Fitting a minibinder to a helix and a strand of a UPF0102 protein

A proline sits within a helix on our target, its ring offering a small nonpolar surface in a neighborhood full of arginines. Nearby run a strand and the end of the chain. The target is UPF0102 protein DEI91_14270, from the Terrabacteria group, and the binder has 93 residues.

The target sequence is MTNRAAPRIPADQRRSTGMTGERHAVEWLERRGFQIIDRNWRCARGEIDVVARTGDTIVFVEVKTRTGQSAGHPFEAVTPQKLARIRRLVPAWFHANRDETARVIRIDCIAVTIVGDHVAIEHIEAIG

The starting binder is MKLKEYFKKYIKKGYKEPVSPILEAKDKKIIEILKKFKFVKELKLLRFEDSPDPAAFVMFESPEEEKEFLKELIKFLEKKGIDDVEIYSEFEE

Predicted structure:
């Protein structure tokens, strides 16, 4: 039983801005046929927001969220330092998930903008 | 980070579990070498759409296997005169 926007959680239990953005990103991915493998995966060296599968590809997804007062500004690109950290986490994730296989490994960014009830999503594939 | 520099830091750290650092090189020959390398049981290839450089990492059952792999790979690459292999290192890049 997934913990998506199903009615098991009352509407007034809104998530933090970061968690709300991640929920939107997950739903966006699921609607496009991605299988969600992991969420908020953490180890001693860092964290990965979402891990998803599409076909023979496992995609490591960085989720960026902005709300109301920041929505008029461009999203900043994932920094080279952050990208390098995500790259180093890929083997750590496979060590924790030894049964998972893929022919292609990819890193994506999903940018979520939330203004009131409106949500805009930009999915940037293969960021590095 | 160069492989020899990485190995020195790796030994000092004394890991209790395998790290499986990502190896990157400008020459695809490194992938062919790793596929046939005696100390490699499971190789993971990385395909990044925006990078032409081949990258891979090797899965190990123990840090002892990983240590032996790194030591022997360094010896092999030196013998072949291959010096373009880099590691995306936890010790700073």
């Amino acid at each position: 039983m997934t913990n998506r926007a199903a009615p098991r959680i009352p509407a007034d239990q809104r998530r933090s801005t970061g968690m709300t953005g991640e929920r939107h990103a997950v739903e966006w991915l699921e609607r496009r046929g991605f299988q969600i493998i992991d969420r908020n995966w953490r180890c001693a060296r860092g964290e990965i927001d979402v891990v998803a599968r599409t076909g023979d590809t496992i995609v490591f997804v960085e989720v960026k969220t902005r709300t109301g007062q920041s929505a008029g500004h461009p999203f900043e690109a994932v920094t080279p330092q952050k990208l390098a950290r995500i790259r180093r986490l890929v083997p750590a994730w496979f060590h924790a998930n030894r049964d998972e296989t893929a022919r292609v490994i990819r890193i994506d960014c999903i940018a979520v903008t939330i203004v009131g009830d409106h949500v805009a999503i930009e999915h940037i594939e293969a960021i590095g | 980070m160069k492989l020899k520099e990485y190995f020195k830091k790796y030994i000092k750290k004394g890991y209790k579990e395998p790290v499986s650092p990502i190896l990157e090189a400008k020459d695809k020959k490194i992938i062919e070498i790793l596929k046939k390398f005696k100390f490699v049981k499971e190789l993971k290839l990385l395909r990044f759409e925006d990078s032409p450089d081949p990258a891979a990492f090797v899965m190990f059952e123990s840090p002892e296997e990983e240590k032996e792999f790194l030591k022997e790979l360094i010896k092999f690459l030196e013998k072949k005169g291959i010096d373009d292999v880099e590691i995306y290192s936890e010790f700073e890049e």

Every structure here is a model, and every effect on binding is predicted from such models, with nothing measured. Each round is compared with the incumbent, the best design so far. Replacements always belong to the binder.

We begin with I22V, where the binder's strand residue Ile22 rests on that proline, the target's Pro91. Predicted affinity falls. Valine still reaches the ring, but with one carbon fewer it probably covers it less well.

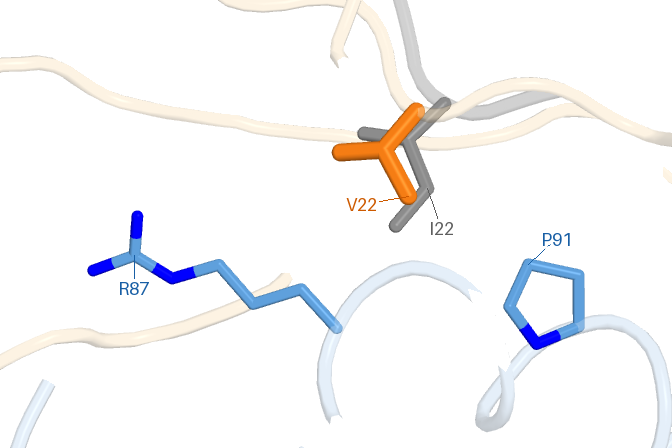
I22V near the target's Arg87 and Pro91, with the old side chain gray, the new one orange and target residues blue. These views use one predicted model apiece and draw its polar contacts as dashes; a bond that most other predictions lack is treated as absent in the text.

Next is Y88F. The binder's Tyr88, on a strand, lies against the target's Arg87 and hydrogen-bonds to it. Predicted affinity holds about steady, so tyrosine stays. Phenylalanine keeps the packing without the bond, suggesting that the hydroxyl adds little.

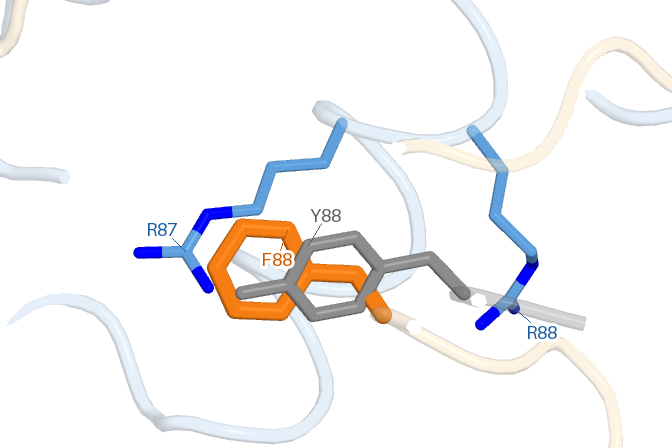
Y88F beside the target's Arg87 and Arg88.

Round three, I22E+Y88E+S89Q, revisits both positions and adds the loop residue Ser89, which grazes the target's Arg88. Predicted affinity falls sharply. Glu88 forms a salt bridge with the target's Arg87, but Glu22 leaves Pro91 and the pose shifts. A charge probably suits the proline poorly, though the replacements are not tested separately.

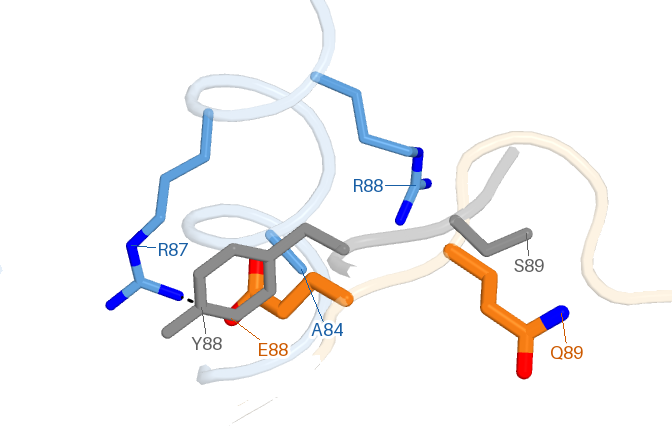
Y88E+S89Q with the target's Ala84, Arg87 and Arg88.

Now consider E17L+E42G+D50G+M59N. Neither glutamate has a steady partner, Asp50 touches the target's Gly128, and Met59 lies against its His95 and Arg98. The result is a large fall in predicted affinity. Gly50 loses contact, Asn59 only brushes Arg98, and the binder's Tyr88 lets go of Arg87. Lost packing is a plausible cause.

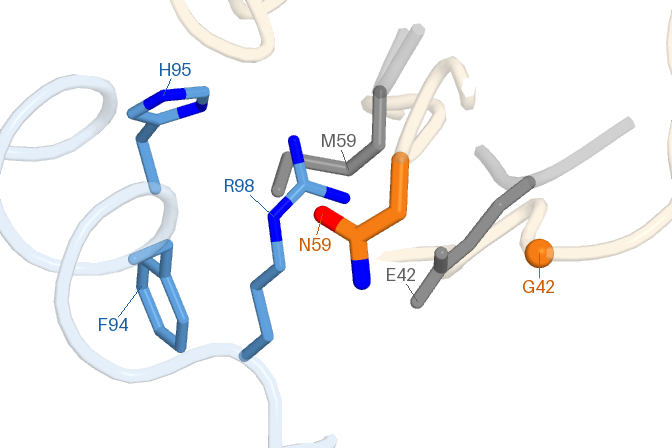
M59N+E42G near the target's Phe94, His95 and Arg98.

D50V changes only the loop aspartate that touches the target's Gly128. Predicted affinity rises, and this becomes the incumbent. Valine contacts both Ala126 and Gly128, so a compact nonpolar side chain seems to suit these small residues. It may also help to remove an acid near the target's terminal carboxylate.

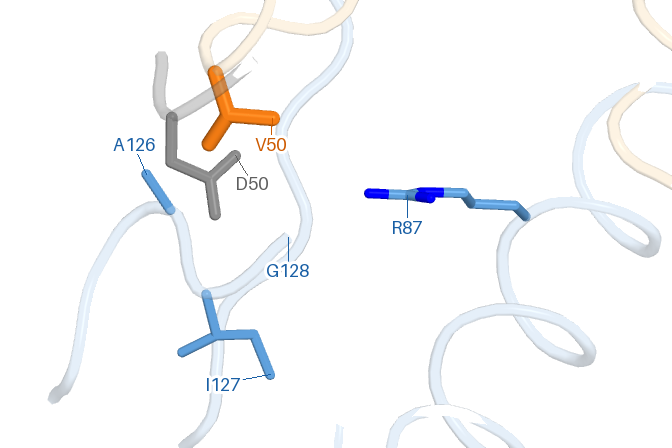
D50V among the target's Arg87, Ala126, Ile127 and Gly128.

Round six is E42F+R47P+E49V+F57L. In this incumbent, Glu42 and Glu49 form salt bridges with the target's Arg98 and Arg106, respectively. Arg47 and Glu49 pair backbone to backbone with its Ile105, and Phe57 covers its Pro91 and Phe94. Predicted affinity falls steeply, and no reliable pose emerges. Proline is a natural suspect, since it lacks the amide hydrogen used in strand pairing.

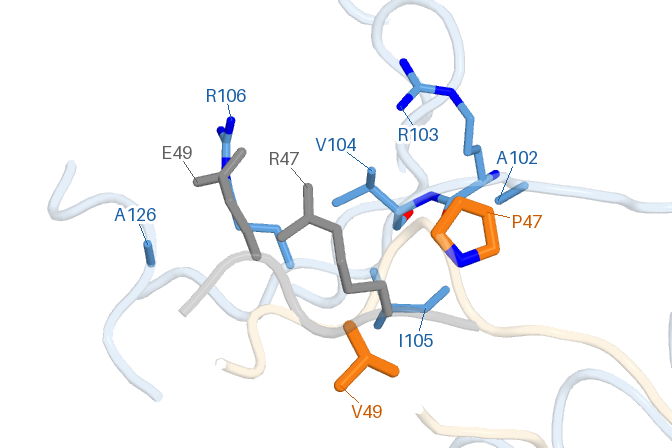
E49V+R47P overlaid on the earlier pose, along the target's Ala102 to Arg106 and Ala126.

In K44L+F48L+E49M, Lys44 starts out skimming the target's Arg98, Phe48 sits against its Arg87 and Ile105, and Glu49 bridges to its Arg106. Predicted affinity falls a long way. The model cannot place this binder with confidence, so there are no new contacts to explain why.

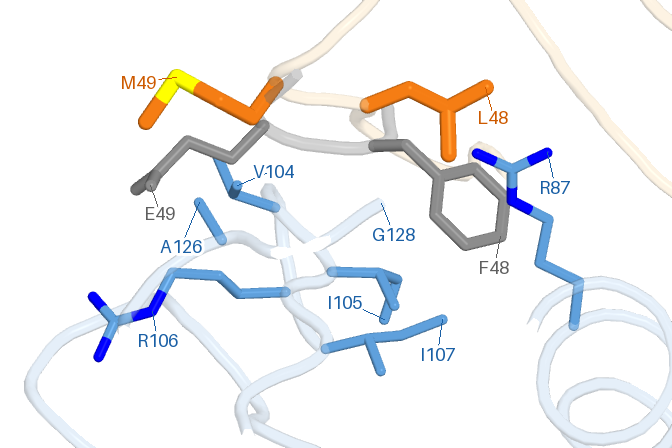
E49M+F48L overlaid on the earlier pose, near the target's Arg87, Ile105 and Arg106.

R47W+F48L+S89D alters the arginine paired with the target's Ile105 and close to its like-charged Arg103, the phenylalanine on Arg87 and Ile105, and the serine grazing Arg88. Down goes predicted affinity. Trp47 keeps the backbone bond and Asp89 gains a salt bridge with the target's Arg88. However, Leu48 no longer reaches Arg87 and Glu49 loses Arg106, which may outweigh that gain.

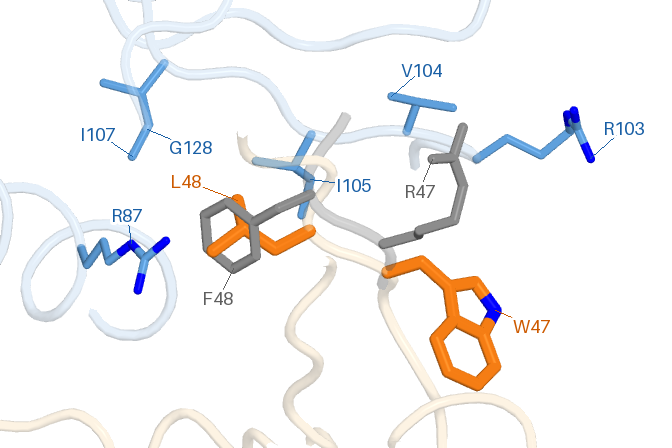
R47W+F48L near the target's Arg87, Arg103 and Ile105.

With S20H we turn to a strand serine that hydrogen-bonds to the target's His95. Predicted affinity falls. The new histidine packs against His95 without that bond, while the binder's Leu46 loses Ile105 and its Glu49 loses the Arg106 salt bridge. The larger ring may nudge the binder out of position.

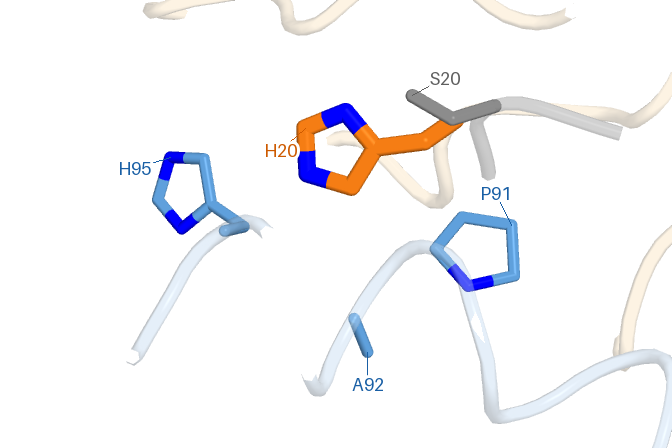
S20H facing the target's Pro91, Ala92 and His95.

Round ten, E42D+E49H+F57L, replaces the glutamates bridging to the target's Arg98 and Arg106, and the phenylalanine over its Pro91 and Phe94. Here predicted affinity rises, and all three are carried forward. Both salt bridges disappear, but His49 keeps the backbone pairing and adds Ala126 to its contacts with Val104 and Arg106. Leu57 retains both partners. Broader packing may be the benefit, and F57L alone seems unlikely to explain round six.

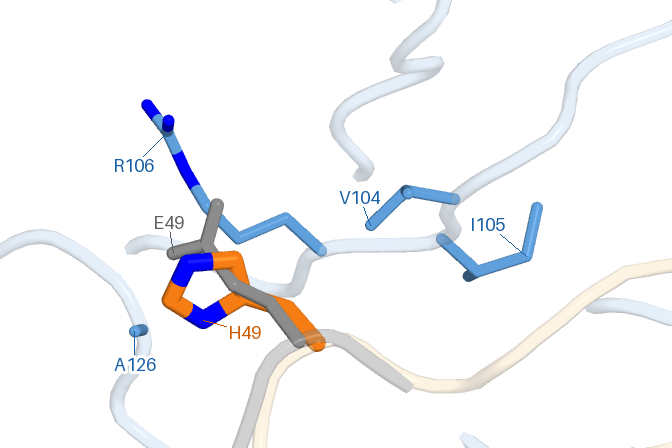
E49H against the target's Val104, Ile105, Arg106 and Ala126.

E93R reverses the charge of the binder's terminal residue, which lightly touches the target's Arg88. We see predicted affinity fall. The new arginine lies near the target's Arg45, where repulsion is the likely cost.

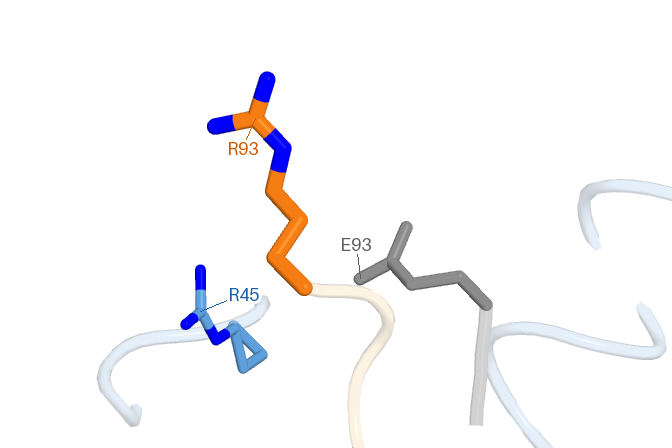
E93R near the target's Arg45, with the old binder overlaid on the new pose.

Next comes S20R+R47M+V50L+E92D. Ser20 bonds to the target's His95, Arg47 pairs with the backbone of its Arg103 and Ile105, Val50 covers its Ala126 and Gly128, and Glu92 rests on its Arg88. Predicted affinity falls heavily, with no dependable pose. Crowding at position 20 would fit the histidine result, but that remains a guess.

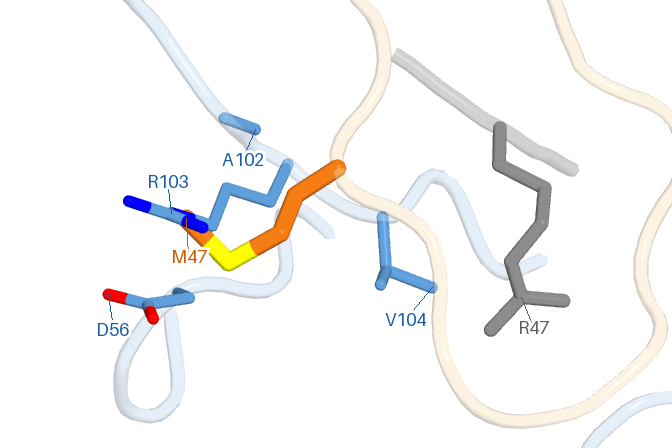
R47M overlaid on the earlier pose, near the target's Asp56, Ala102, Arg103 and Val104.

Take K44E+F48Y+F91R+E93D. Lys44 now hydrogen-bonds to the target's backbone at Arg98 and Glu100, while Phe48 contacts its Ile105, Phe91 its Arg45, and Glu93, faintly, its Arg88. The fall in predicted affinity is large. Tyr48 reaches Arg87 and Asp93 bridges to Arg45, but Glu44 cannot donate lysine's hydrogen bonds, and the binder's Arg91 scarcely meets Arg45. Those losses may dominate.

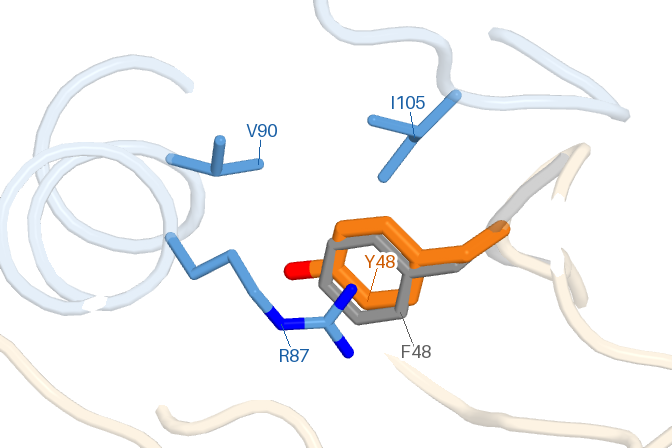
F48Y with the target's Arg87, Val90 and Ile105.

In L45F+L46P+M59W+E90P, Leu45 brushes the target's Ala102 and Arg103, Leu46 meets its Ile105, Met59 its Arg98, and Glu90 its Arg45 and Ala92. Predicted affinity falls. All those contacts survive and Trp59 adds His95, so they do not explain the outcome. Proline might strain the binder's strand at position 46.

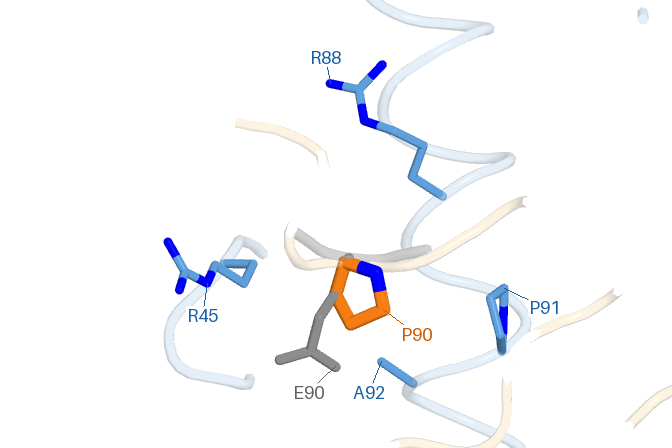
E90P among the target's Arg45, Arg88, Pro91 and Ala92.

Round fifteen is E32D+L46Y+H49E+V50N. Helical Glu32 has no steady partner, Leu46 touches the target's Ile105, and His49 and Val50 both reach its Ala126. Predicted affinity falls markedly. Tyr46 adds the target's Phe94, Glu49 restores the Arg106 salt bridge, and Asn50 bonds to the Gly128 backbone. Yet neither Glu49 nor Asn50 covers Ala126, which again suggests that packing there matters.

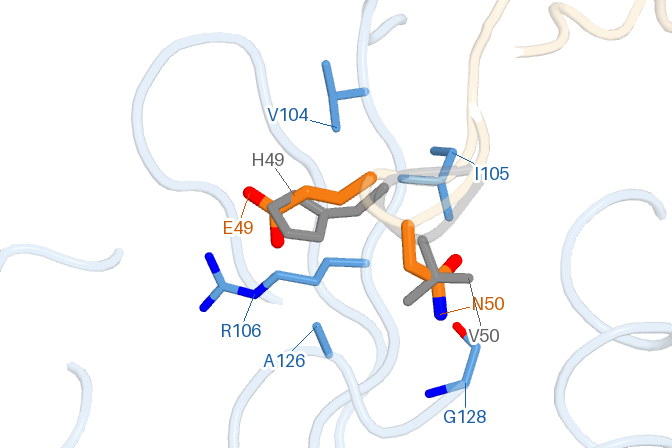
H49E+V50N near the target's Arg106, Ala126 and Gly128.

P18Q+P21A+D42E+E92D replaces prolines that graze the target's His95 and Pro91, an aspartate with no steady partner, and the glutamate on its Arg88. Predicted affinity rises, giving a new incumbent. Gln18 packs against the target's Ala92 and Asp92 bridges to Arg45, while Ala21 and Glu42 make only glancing contact. The binder's Ser20 switches its hydrogen bond to the Pro91 backbone, and its Ile22 gains Val90. Removing the prolines may let this segment settle against the helix, though the credit cannot be divided.

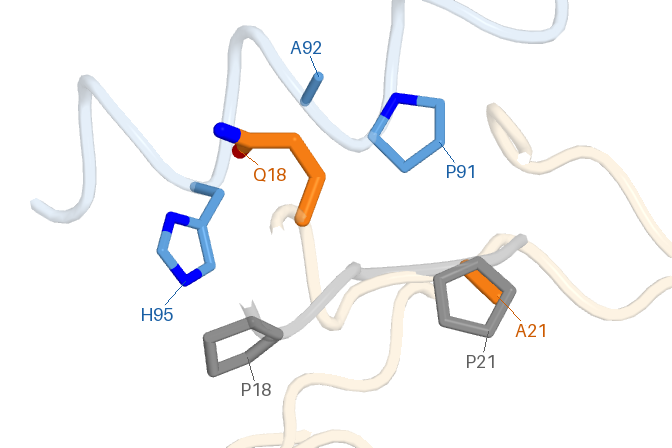
P18Q+P21A near the target's Pro91, Ala92 and His95, with the old binder overlaid on the new pose.

Then we have L46F+V50D+F91D. Leu46 contacts the target's Ile105, Val50 its Ala126 and Gly128, and Phe91 lies on its Arg88 with a backbone bond to Arg45. Predicted affinity falls substantially. Phe46 adds Arg103, and Asp50 bridges to Arg87 but loses Ala126. Asp91 bridges to Arg45 while Asp92 loses that bridge. Undoing D50V probably contributes, since valine alone was favored over aspartate.

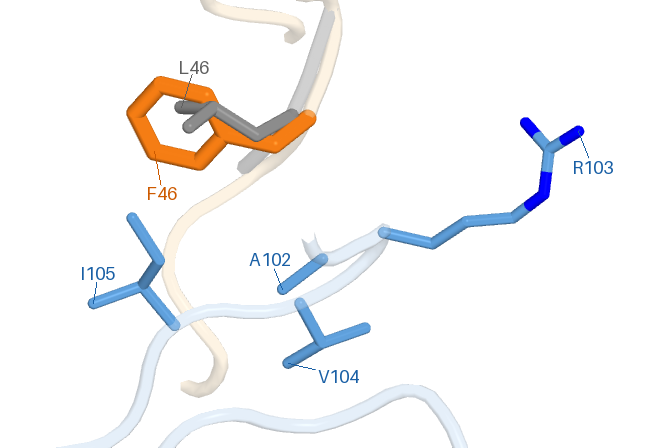
L46F along the target's Ala102, Arg103, Val104 and Ile105.

The best design overall is therefore that of round sixteen, carrying P18Q+P21A+E49H+D50V+F57L+E92D, with position 42 back at glutamate. Its modelled interface is confident, and its predicted affinity is far above that of the start.

Its sequence is MKLKEYFKKYIKKGYKEQVSAILEAKDKKIIEILKKFKFVKELKLLRFHVSPDPAALVMFESPEEEKEFLKELIKFLEKKGIDDVEIYSEFDE

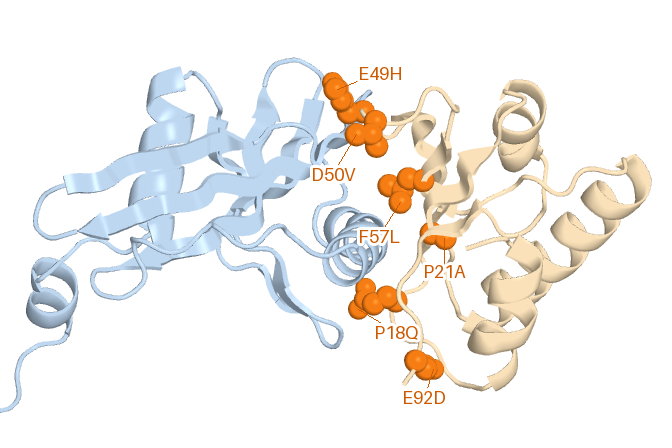
The final complex, with the target pale blue, the binder pale orange and side chains that differ from the start as orange spheres.

So what does this target want? The predictions favor nonpolar cover for its helix around Pro91 and Phe94, supplied by the binder's Ile22, Leu57 and Met59, with a small hydrogen-bonding serine at position 20. Along the target's strand, they favor backbone pairing through binder positions 47 and 49, with Leu46 and Phe48 against Ile105 and Lys44 bonding to the preceding loop. Compact, nonpolar Val50 suits the target's Ala126 and Gly128, and is the only gain isolated by a single replacement. His49, Gln18 and Ala21 are favored only as members of groups.

Among the target's arginines, the predictions accept either tyrosine or phenylalanine at binder position 88 against Arg87, and favor an acidic tail near Arg45. They argue against a positive charge at the binder's end, a smaller or charged residue at 22, bulk at 20, and proline at 46 or 47, though some of this evidence comes from combined replacements. Above all, they caution against trading packing for salt bridges, which repeatedly appear in designs whose predicted affinity falls.